# Reading a Nanobody Interface: Grease, Charge and a Crowded Loop

Some protein surfaces ask a binder to do two things at once. This one offers a greasy patch with an exposed tryptophan, and beside it a set of positively charged side chains. A binder has to bury the first, which favors close-fitting nonpolar groups, and satisfy the second, which favors acids, with the same few loops. The target is a UPF0033 domain-containing protein from Bacillota, and the binder is a nanobody. Every pose and every verdict on binding below came from a structure prediction model; nothing was tested at the bench.

Target sequence: MEIKIDLTGEVCPVPLWRVQEELKKLQPGDKITVITDFSRSVRNIVDLAVRLKYEYDLEEISPGIWEVSVIKG

Starting nanobody sequence: QVQLQESGGGLVQPGGSLRLSCIASGRTDLIYMTGWFRQVPGKERTFVSGIDWPDGTKYYVNSVKGRFTISRDRAKNTVYLQMNSLKPEDTAVYYCAASIRGDLHVYWGQGTQVTVSS

A model of the two together, with the target as the first chain:
Amino acid sequence: MEIKIDLTGEVCPVPLWRVQEELKKLQPGDKITVITDFSRSVRNIVDLAVRLKYEYDLEEISPGIWEVSVIKG
Amino acid sequence: QVQLQESGGGLVQPGGSLRLSCIASGRTDLIYMTGWFRQVPGKERTFVSGIDWPDGTKYYVNSVKGRFTISRDRAKNTVYLQMNSLKPEDTAVYYCAASIRGDLHVYWGQGTQVTVSS
């Protein structure tokens, strides 16, 4: 299962905490992808994934707009 | 895990001020992000303000900028929200929240009522 959420316009800690909330509901192997225009949120989400040892991917899909994916491990 | 307890809510006239406090206990050494949300009955909780615990960077929703100030006292494991120039639309239950390192869970307090009414 993959869910995708547009969080452009939101600031810390909203994108991070939204990712945490959704990951709690997902099953191992499921994926959440968020779109954010706030670079600190990208770092927070990646740091979350690294500490939990979940796979992640990130891409700047246009200037200042990031797509961040986390796969629940 | 952490436990959070809010205080400082109450009834105030428009234009007035209140200071909310949130005391954290438990694994407070792992806190890295804290903040405040508010909830009006029948609606979802909405973001008010946040603070990065290590470096102190502060975040606000646009509707409170210039009126509310978030701060923290790391020695007391306490987060504050100074609310000035209060408006009736600020009326809500205010919740403190925190994230800790290595845990997927976001921890929430029980809430404190703020009522702005003439």
């Amino acid at each position: 299962m993959e869910i995708k959420i547009d969080l452009t316009g939101e600031v810390c800690p909203v994108p991070l905490w939204r990712v945490q909330e959704e990951l709690k509901k997902l099953q191992p192997g499921d994926k959440i992808t968020v779109i954010t225009d706030f670079s600190r949120s990208v770092r927070n989400i990646v740091d979350l994934a690294v500490r939990l040892k979940y796979e992640y991917d990130l891409e700047e899909i246009s200037p200042g707009i990031w797509e961040v994916s986390v796969i629940k491990g | 895990q952490v436990q959070l307890q809010e205080s400082g809510g109450g009834l105030v006239q428009p234009g007035g001020s209140l200071r909310l406090s949130c005391i954290a206990s438990g694994r407070t050494d792992l806190i890295y992000m804290t903040g405040w949300f508010r909830q009006v009955p029948g609606k979802e909780r909405t973001f008010v303000s946040g603070i990065d615990w290590p470096d102190g960077t502060k975040y606000y929703v646009n509707s409170v900028k210039g009126r509310f100030t978030i701060s923290r006292d790391r020695a007391k494991n306490t987060v504050y929200l100074q609310m000035n120039s209060l408006k009736p639309e600020d009326t809500a239950v205010y919740y403190c929240a925190a994230s800790i390192r290595g845990d997927l869970h976001v921890y929430w307090g029980q809430g404190t009522q703020v009522t702005v009414s003439s």

Residues are numbered sequentially along each chain, so the nanobody numbers follow no antibody scheme. On the target, V11, C12, P13, V14 and W17 form the greasy patch, with F38 nearby. R40 and K24 supply positive charge on either side, and Q20 and N44 offer hydrogen bonds. In the starting model, the binder's M33, F37, F47 and A97 lay against the greasy patch, D52 and D55 formed salt bridges with R40, and the third loop (CDR3) ran over Q20, K24 and L52. At each step below, mutations were made to the best design so far, called the parent.

## 1. M33N and D52Q

The first step changed two binder residues: M33 in CDR1 became asparagine, and D52 in CDR2 became glutamine. The interface of the M33N, D52Q variant was predicted to be far worse than the parent's, so the starting design remained the parent. M33 had rested against the target's P13 and W17, and D52 had formed a salt bridge with R40. The model found no placement of the variant it could trust, so the new contacts can't be read. A likely reason is that both changes removed something the site uses: asparagine is a poor partner for a greasy patch, and glutamine has no charge to offer R40.

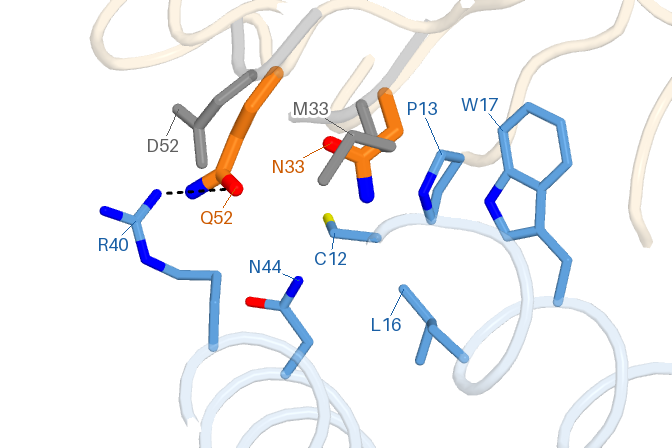
Close-up of M33N and D52Q with target residues C12, P13, L16, W17, R40 and N44; the old side chains are gray, the new ones orange and the target's residues blue. These views use one predicted model apiece and draw its polar contacts as dashes; the text counts only contacts that most of the models share.

## 2. T57D, S99N and H105D

This step combined T57D in CDR2 with S99N and H105D in CDR3. Modeling suggested that, with these three mutations, the binder gained affinity for the target, and the triple mutant became the new parent. T57 had only grazed R40, whereas D57 formed a salt bridge with it. H105 had hydrogen-bonded to K24; D105 made a salt bridge there, and its backbone also bonded to Q20. N99 kept the contacts of S99, hydrogen bonds to W17 and Q20 plus packing against W17. Elsewhere, Y32 gained a hydrogen bond to N44. The two new acids facing basic residues probably helped, though the step can't divide the credit.

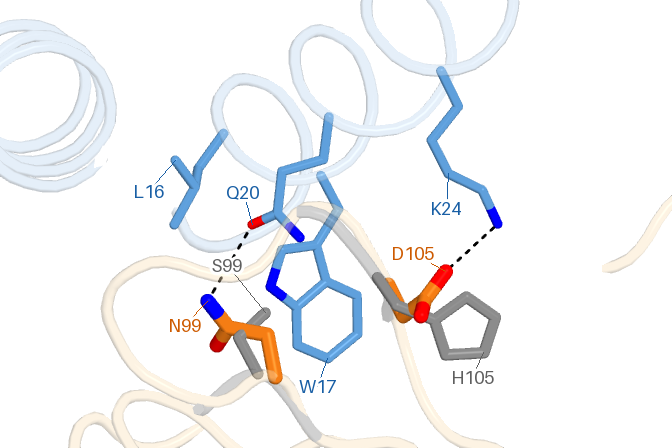
Close-up of S99N and H105D with target residues L16, W17, Q20 and K24.

## 3. D55E and V106I

Here two side chains each grew by one carbon: D55E in CDR2 and V106I in CDR3. Owing to D55E and V106I, the complex was predicted to strengthen, and both mutations were carried forward. D55 had paired with R40 alone, while E55 reached both R40 and R43. V106 had lain against W17; I106 kept that contact and added E21. L104, itself unchanged, now also touched Q20. The extra reach of both side chains plausibly explains the gain, but they were never tested apart.

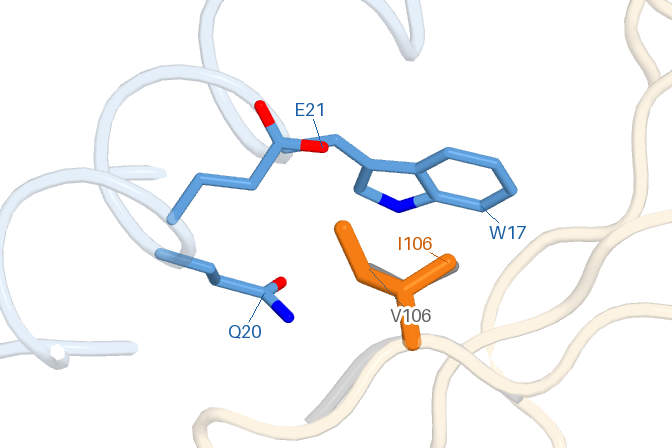
Close-up of V106I with target residues W17, Q20 and E21.

## 4. G50P, L104G and D105E

The next variant carried G50P in CDR2 together with L104G and D105E in CDR3. For this variant, binding to the target probably deteriorated, and by a large margin, so the parent was kept. In the parent, L104 was the busiest residue of CDR3: its side chain lay among Q20, L23, K24, L48 and L52, and its backbone bonded to Q20. D105 held its salt bridge with K24, and G50 sat close to P13 without much contact. The variant had no reliable pose to compare. Glycine has no side chain to fill the space leucine occupied, which is probably part of the loss.

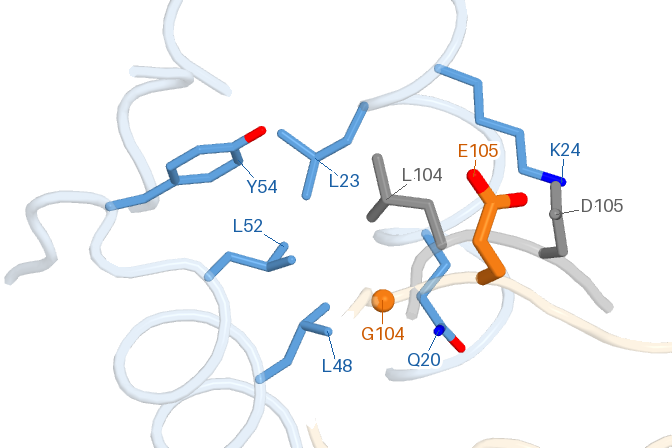
Close-up of L104G and D105E with target residues Q20, L23, K24, L48, L52 and Y54.

## 5. G102R and D103K

Two neighbors in CDR3 were given positive charges: G102R and D103K. Honestly, this mutant looked like a step backward in the predictions, and the parent stayed. G102 had made only slight contact with L48, R51 and L52. R102 lay against R51, placing two positive charges side by side. D103 had given a backbone hydrogen bond to Q20, and K103 lost it, keeping only light contact with Q20 and L48. Repulsion between the two arginines and the missing hydrogen bond are both plausible causes.

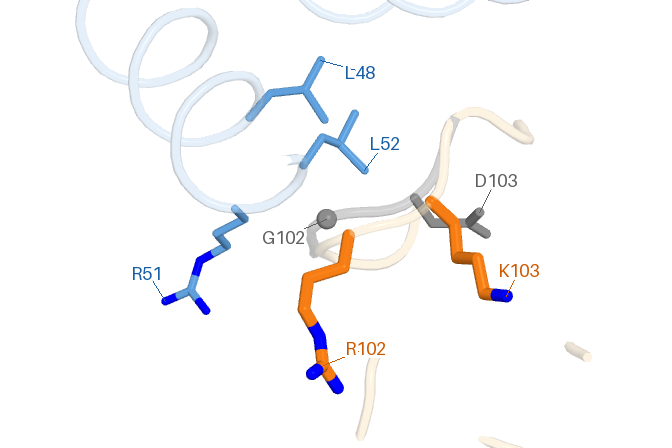
Close-up of G102R and D103K with target residues L48, R51 and L52.

## 6. G35T, A98S and L104N

This step placed G35T in CDR1 alongside A98S and L104N in CDR3. Log entry for G35T, A98S, L104N: binder likely much looser than the parent, which was therefore retained. G35 and A98 were small residues just touching W17, while L104 again filled the space among Q20, L23, K24, L48 and L52. No dependable model of the variant emerged, so its contacts are unknown. Asparagine is polar where leucine had met a largely greasy surface, which may account for much of the damage, but the other two changes can't be cleared.

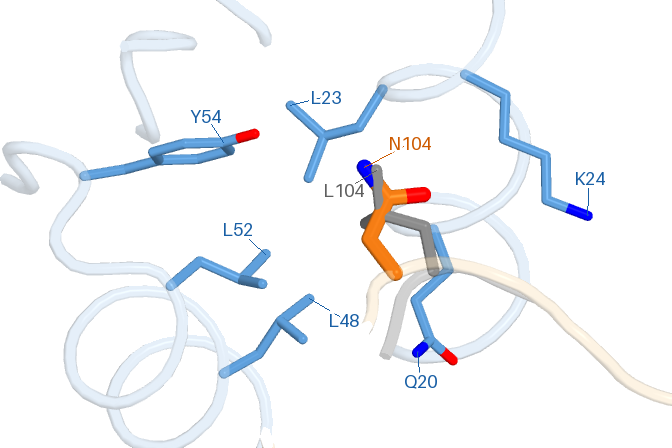
Close-up of L104N with target residues Q20, L23, K24, L48, L52 and Y54.

## 7. N99Q, D105R and I106L

Three CDR3 residues changed together: N99Q, D105R and I106L. The interface of this variant was predicted to be far worse than the parent's, and none of the three was kept. N99 had hydrogen-bonded to W17 and Q20, D105 had paired with K24, and I106 had rested on W17 and E21. The predicted pose was too uncertain to show what replaced them. The clearest suspect is D105R, which would turn an attraction to K24 into a repulsion. The two subtler changes can't be judged from this step.

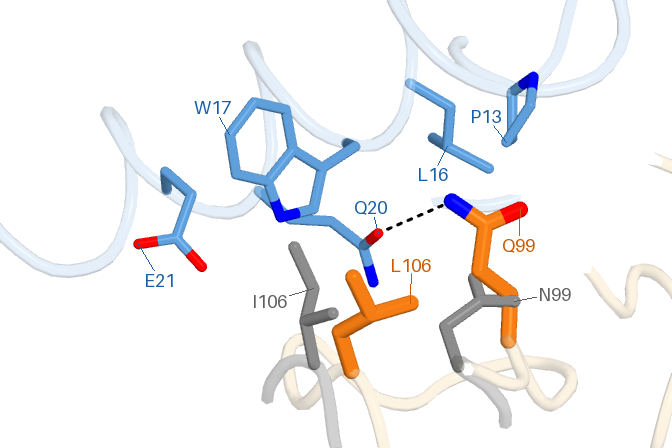
Close-up of N99Q and I106L with target residues P13, L16, W17, Q20 and E21.

## 8. E55Y, L104G and D105N

The variant joined E55Y in CDR2 to L104G and D105N in CDR3. Modeling suggested that, upon these mutations, the binder lost a great deal of its affinity for the target, and the parent held its place. E55 had formed salt bridges with R40 and R43, and D105 with K24; L104 had packed among Q20, L23, K24, L48 and L52. The model again gave no pose worth interpreting. Two acids were neutralized and a large greasy side chain removed, so a loss is easy to rationalize, though not to apportion.

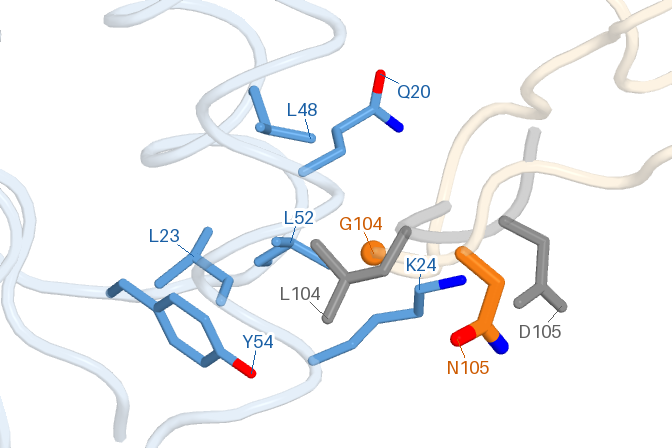
Close-up of L104G and D105N with target residues Q20, L23, K24, L48, L52 and Y54.

## 9. Y32F, D52L and L104F

One residue in each loop changed: Y32F in CDR1, D52L in CDR2 and L104F in CDR3. Owing to Y32F, D52L and L104F, the complex was predicted to weaken severely, and the parent was unchanged. Y32 had touched L16 and N44 and hydrogen-bonded to N44, D52 had its salt bridge with R40, and L104 its broad packing. Where these side chains ended up could not be modeled with confidence. Leucine at 52 can't answer the charge on R40, which is a probable contributor. L104F is notable too, since phenylalanine is just as greasy as leucine but bulkier.

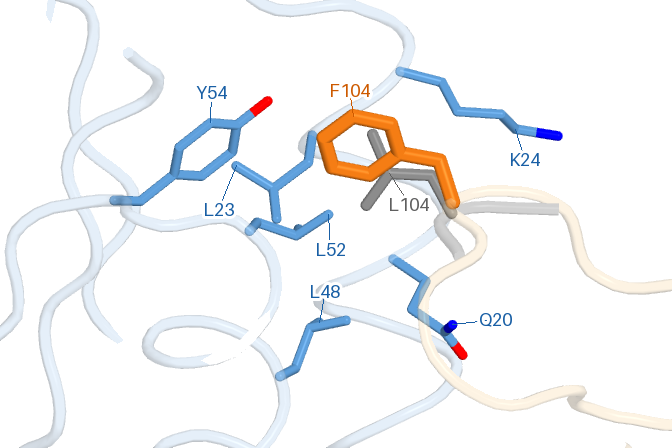
Close-up of L104F with target residues Q20, L23, K24, L48, L52 and Y54.

## 10. D57E and Y59N

Both mutations of this step, D57E and Y59N, sat in CDR2. For the D57E, Y59N variant, binding to the target probably persisted about unchanged, so the parent was kept. E57 preserved the salt bridge that D57 had made with R40. Y59 had covered V11, C12 and F38 and hydrogen-bonded to R40. N59 touched only V11, but its side chain hydrogen-bonded to the backbone of C12. That new bond may have offset part of the lost packing.

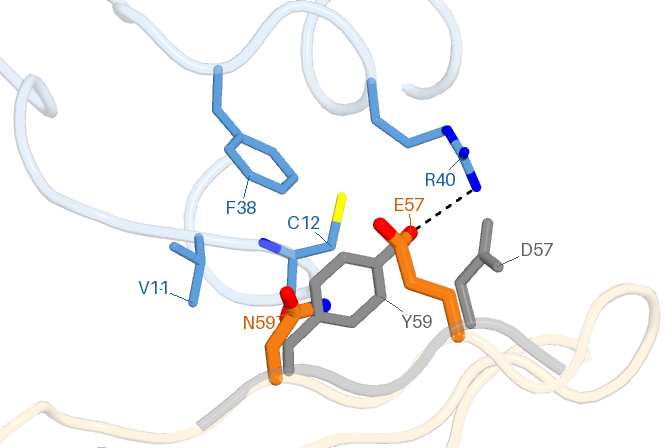
Close-up of Y59N and D57E with target residues V11, C12, F38 and R40.

## 11. Y32L, A98N and I106Y

This variant carried Y32L in CDR1 with A98N and I106Y in CDR3. Honestly, the mutant looked like a large step backward in the modeling, and the parent survived it. This time the contacts could be read. L32 only brushed L16 and N44, losing the hydrogen bond of Y32. N98 had no lasting contact with the target, and Y106 kept W17 but lost E21. A97 and N99, both unmutated, no longer packed against W17, and F47 left V11. Small gains, M33 on L16 and E55 on R40, did not compensate. Perhaps the bulkier side chains at 98 and 106 disturbed the fit around W17.

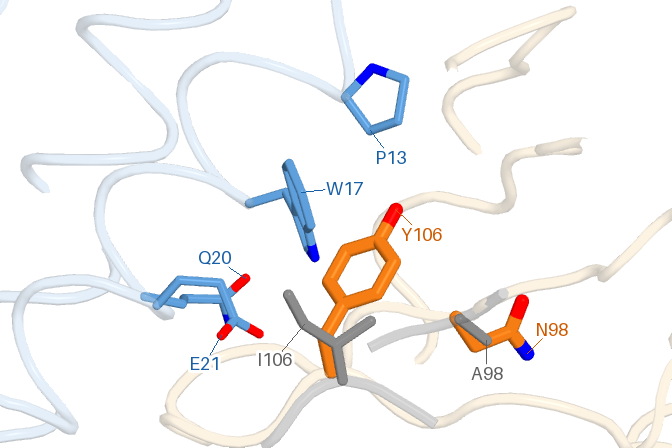
Close-up of I106Y and A98N with target residues P13, W17, Q20 and E21.

## 12. M33W and N99V

The pair here was M33W in CDR1 and N99V in CDR3. Log entry for M33W, N99V: binder likely far looser than the parent, which carried on as before. M33 had lain against C12, P13 and W17, and N99 had both hydrogen-bonded to W17 and Q20 and packed on W17. No trustworthy pose was available for the variant. Valine's side chain can't form hydrogen bonds, so N99V probably cost something; whether tryptophan at 33 also hurt is unclear.

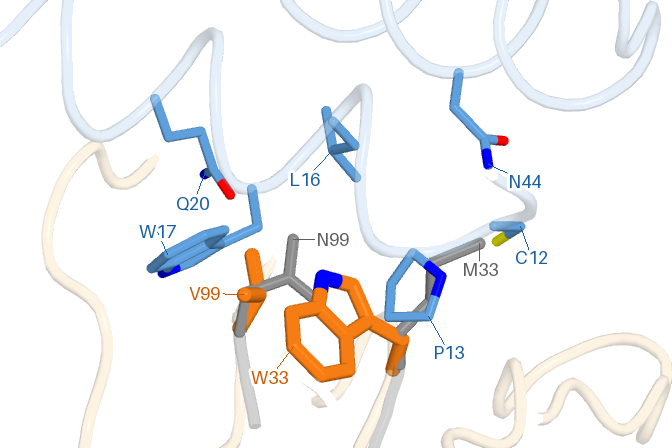
Close-up of M33W and N99V with target residues C12, P13, L16, W17, Q20 and N44.

## 13. D52E and L104I

Two conservative swaps were paired: D52E in CDR2 and L104I in CDR3. The interface of the D52E, L104I variant was predicted to be worse than the parent's, and neither mutation was kept. E52 retained the salt bridge with R40. I104 retained the backbone bond to Q20 and the packing on L23, K24 and L52, but lost side-chain contact with Q20 and L48. Other contacts slipped as well: Y32 with L16, E55 with R43, and the hydrogen bond from Y59 to R40. Isoleucine is as greasy as leucine but differently shaped, so fit may matter here as much as polarity.

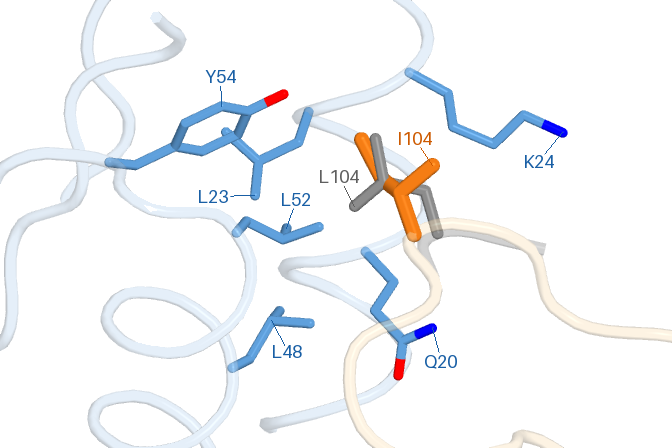
Close-up of L104I with target residues Q20, L23, K24, L48, L52 and Y54.

## 14. Y32Q and M33Y

Adjacent residues in CDR1 changed: Y32Q and M33Y. Modeling suggested that, upon Y32Q and M33Y, the binder gained affinity for the target, and the double mutant became the parent. Q32 made only light contact with L16 and N44, giving up the packing and hydrogen bond of Y32. Y33 more than covered for it: it kept the contacts of M33 with C12, P13 and W17, added L16 and N44, and hydrogen-bonded to N44. E55 lost its link to R43 but kept R40. Tyrosine probably suits position 33 because it offers both a greasy ring and a polar hydroxyl.

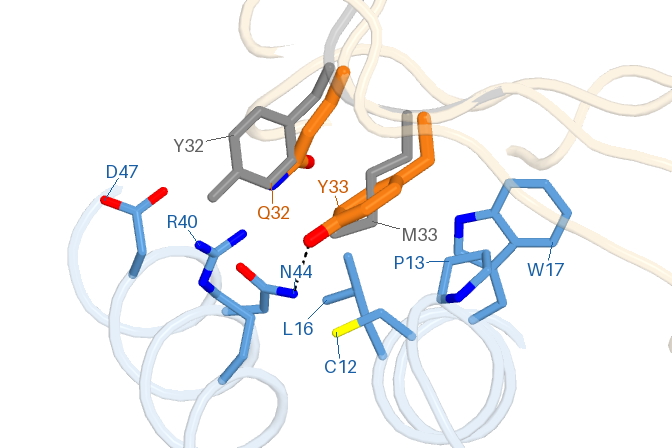
Close-up of M33Y and Y32Q with target residues C12, P13, L16, W17, R40, N44 and D47.

## 15. R101E and D103Y

Two CDR3 residues were altered, R101E and D103Y. Owing to these mutations, the complex was predicted to stay about as strong as before, and the parent was kept. R101 had formed a salt bridge with D47 while sitting uncomfortably near R51. E101 reversed the arrangement, pairing with R51 and giving up D47. Y103 kept the backbone hydrogen bond of D103 to Q20, although D105 lost its own. Trading one salt bridge for another may explain why so little changed.

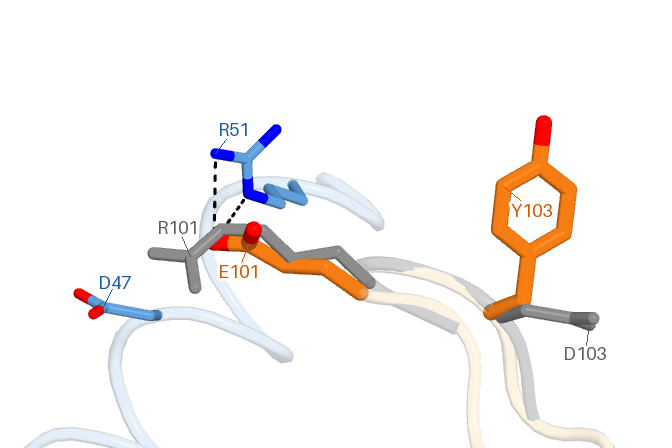
Close-up of R101E and D103Y with target residues D47 and R51.

## 16. A97L, G102E and D103S

Three CDR3 mutations came together: A97L, G102E and D103S. For this variant, binding to the target probably deteriorated badly, and the parent stood. The mutated positions themselves looked acceptable: L97 still packed on W17, E102 lay against R51, and S103 kept the backbone bond to Q20. The losses were elsewhere. D52 lost its salt bridge with R40, Y59 its contact with V11, and N99 its hydrogen bond to Q20, while F47 gained W17 and N99 gained packing on Q20. The larger side chains at 97 and 102 may have shifted the binder, but the contacts don't settle it.

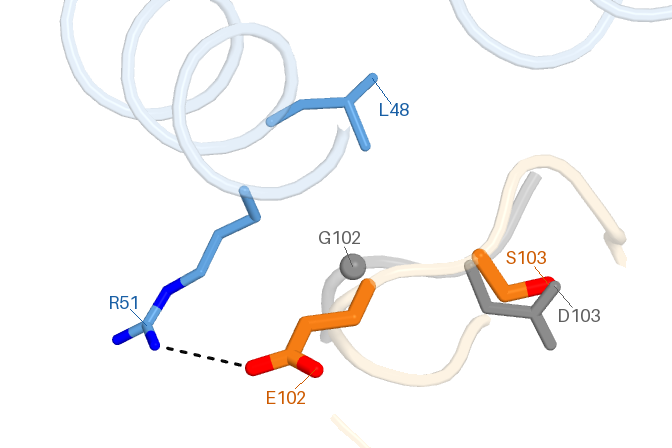
Close-up of D103S and G102E with target residues L48 and R51.

## 17. Y59L and D103N

This step paired Y59L in CDR2 with D103N in CDR3. Honestly, the Y59L, D103N mutant looked like a step backward in the predictions, so the parent was retained. L59 still covered V11, C12 and F38 but lost the hydrogen bond of Y59 to R40. N103 kept the backbone bond to Q20. The missing hydrogen bond, which leucine's side chain can't make, is the only visible difference and a reasonable suspect.

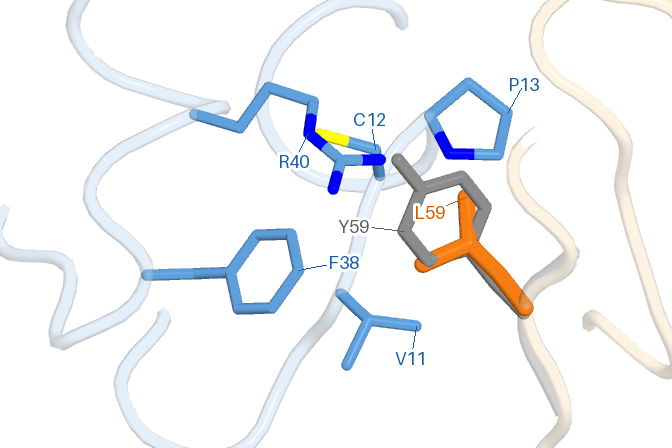
Close-up of Y59L with target residues V11, C12, P13, F38 and R40.

## The design that came out ahead

The best design overall was the one from step 14. It carried Y32Q, M33Y, D55E, T57D, S99N, H105D and V106I, and was predicted to bind far better than the starting nanobody, with a confidently modeled interface.

Final nanobody sequence: QVQLQESGGGLVQPGGSLRLSCIASGRTDLIQYTGWFRQVPGKERTFVSGIDWPEGDKYYVNSVKGRFTISRDRAKNTVYLQMNSLKPEDTAVYYCAANIRGDLDIYWGQGTQVTVSS

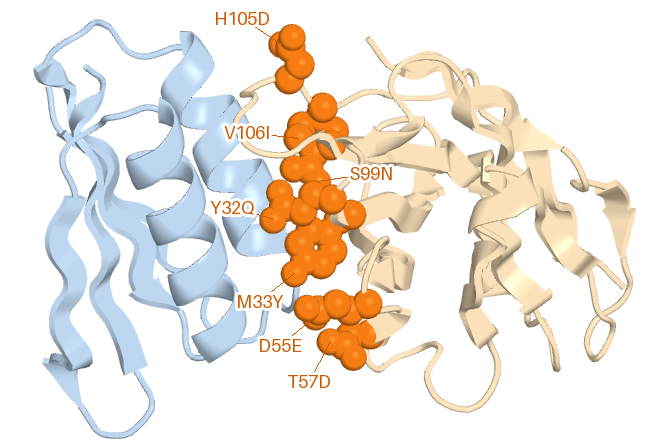
The whole final complex, with the target in pale blue, the binder in pale orange and the side chains that differ from the start as orange spheres.

## What this target wants from a binder

The predictions favor a binder that meets the greasy patch with closely fitted side chains and surrounds it with acids. Around W17, they favor tyrosine at 33, which also reaches N44, a small alanine at 97 and at 98, and isoleucine at 106. F37 and F47 also sit on this patch, but were never varied. At 99, a short polar side chain that hydrogen-bonds to W17 and Q20 looks best. At 59, tyrosine serves well, and asparagine was tolerated alongside D57E.

Facing R40, the predictions favor acids at 52, 55 and 57. Aspartate is the safer choice at 52, while either acid seemed to work at 57. Aspartate at 105 answers K24. Leucine at 104 looks especially demanding: glycine, asparagine, phenylalanine and isoleucine all appeared in losing variants, though always with other mutations. Position 103 contributes mainly through its backbone, and 101 accepted either charge when changed together with 103.

What to avoid follows from the same chemistry: neutral or positive side chains where acids meet R40 and K24, polar or missing side chains at 104, and added bulk at the small residues 97, 98 and 102. Since every step changed at least two residues, these remain patterns to test one mutation at a time, not settled rules.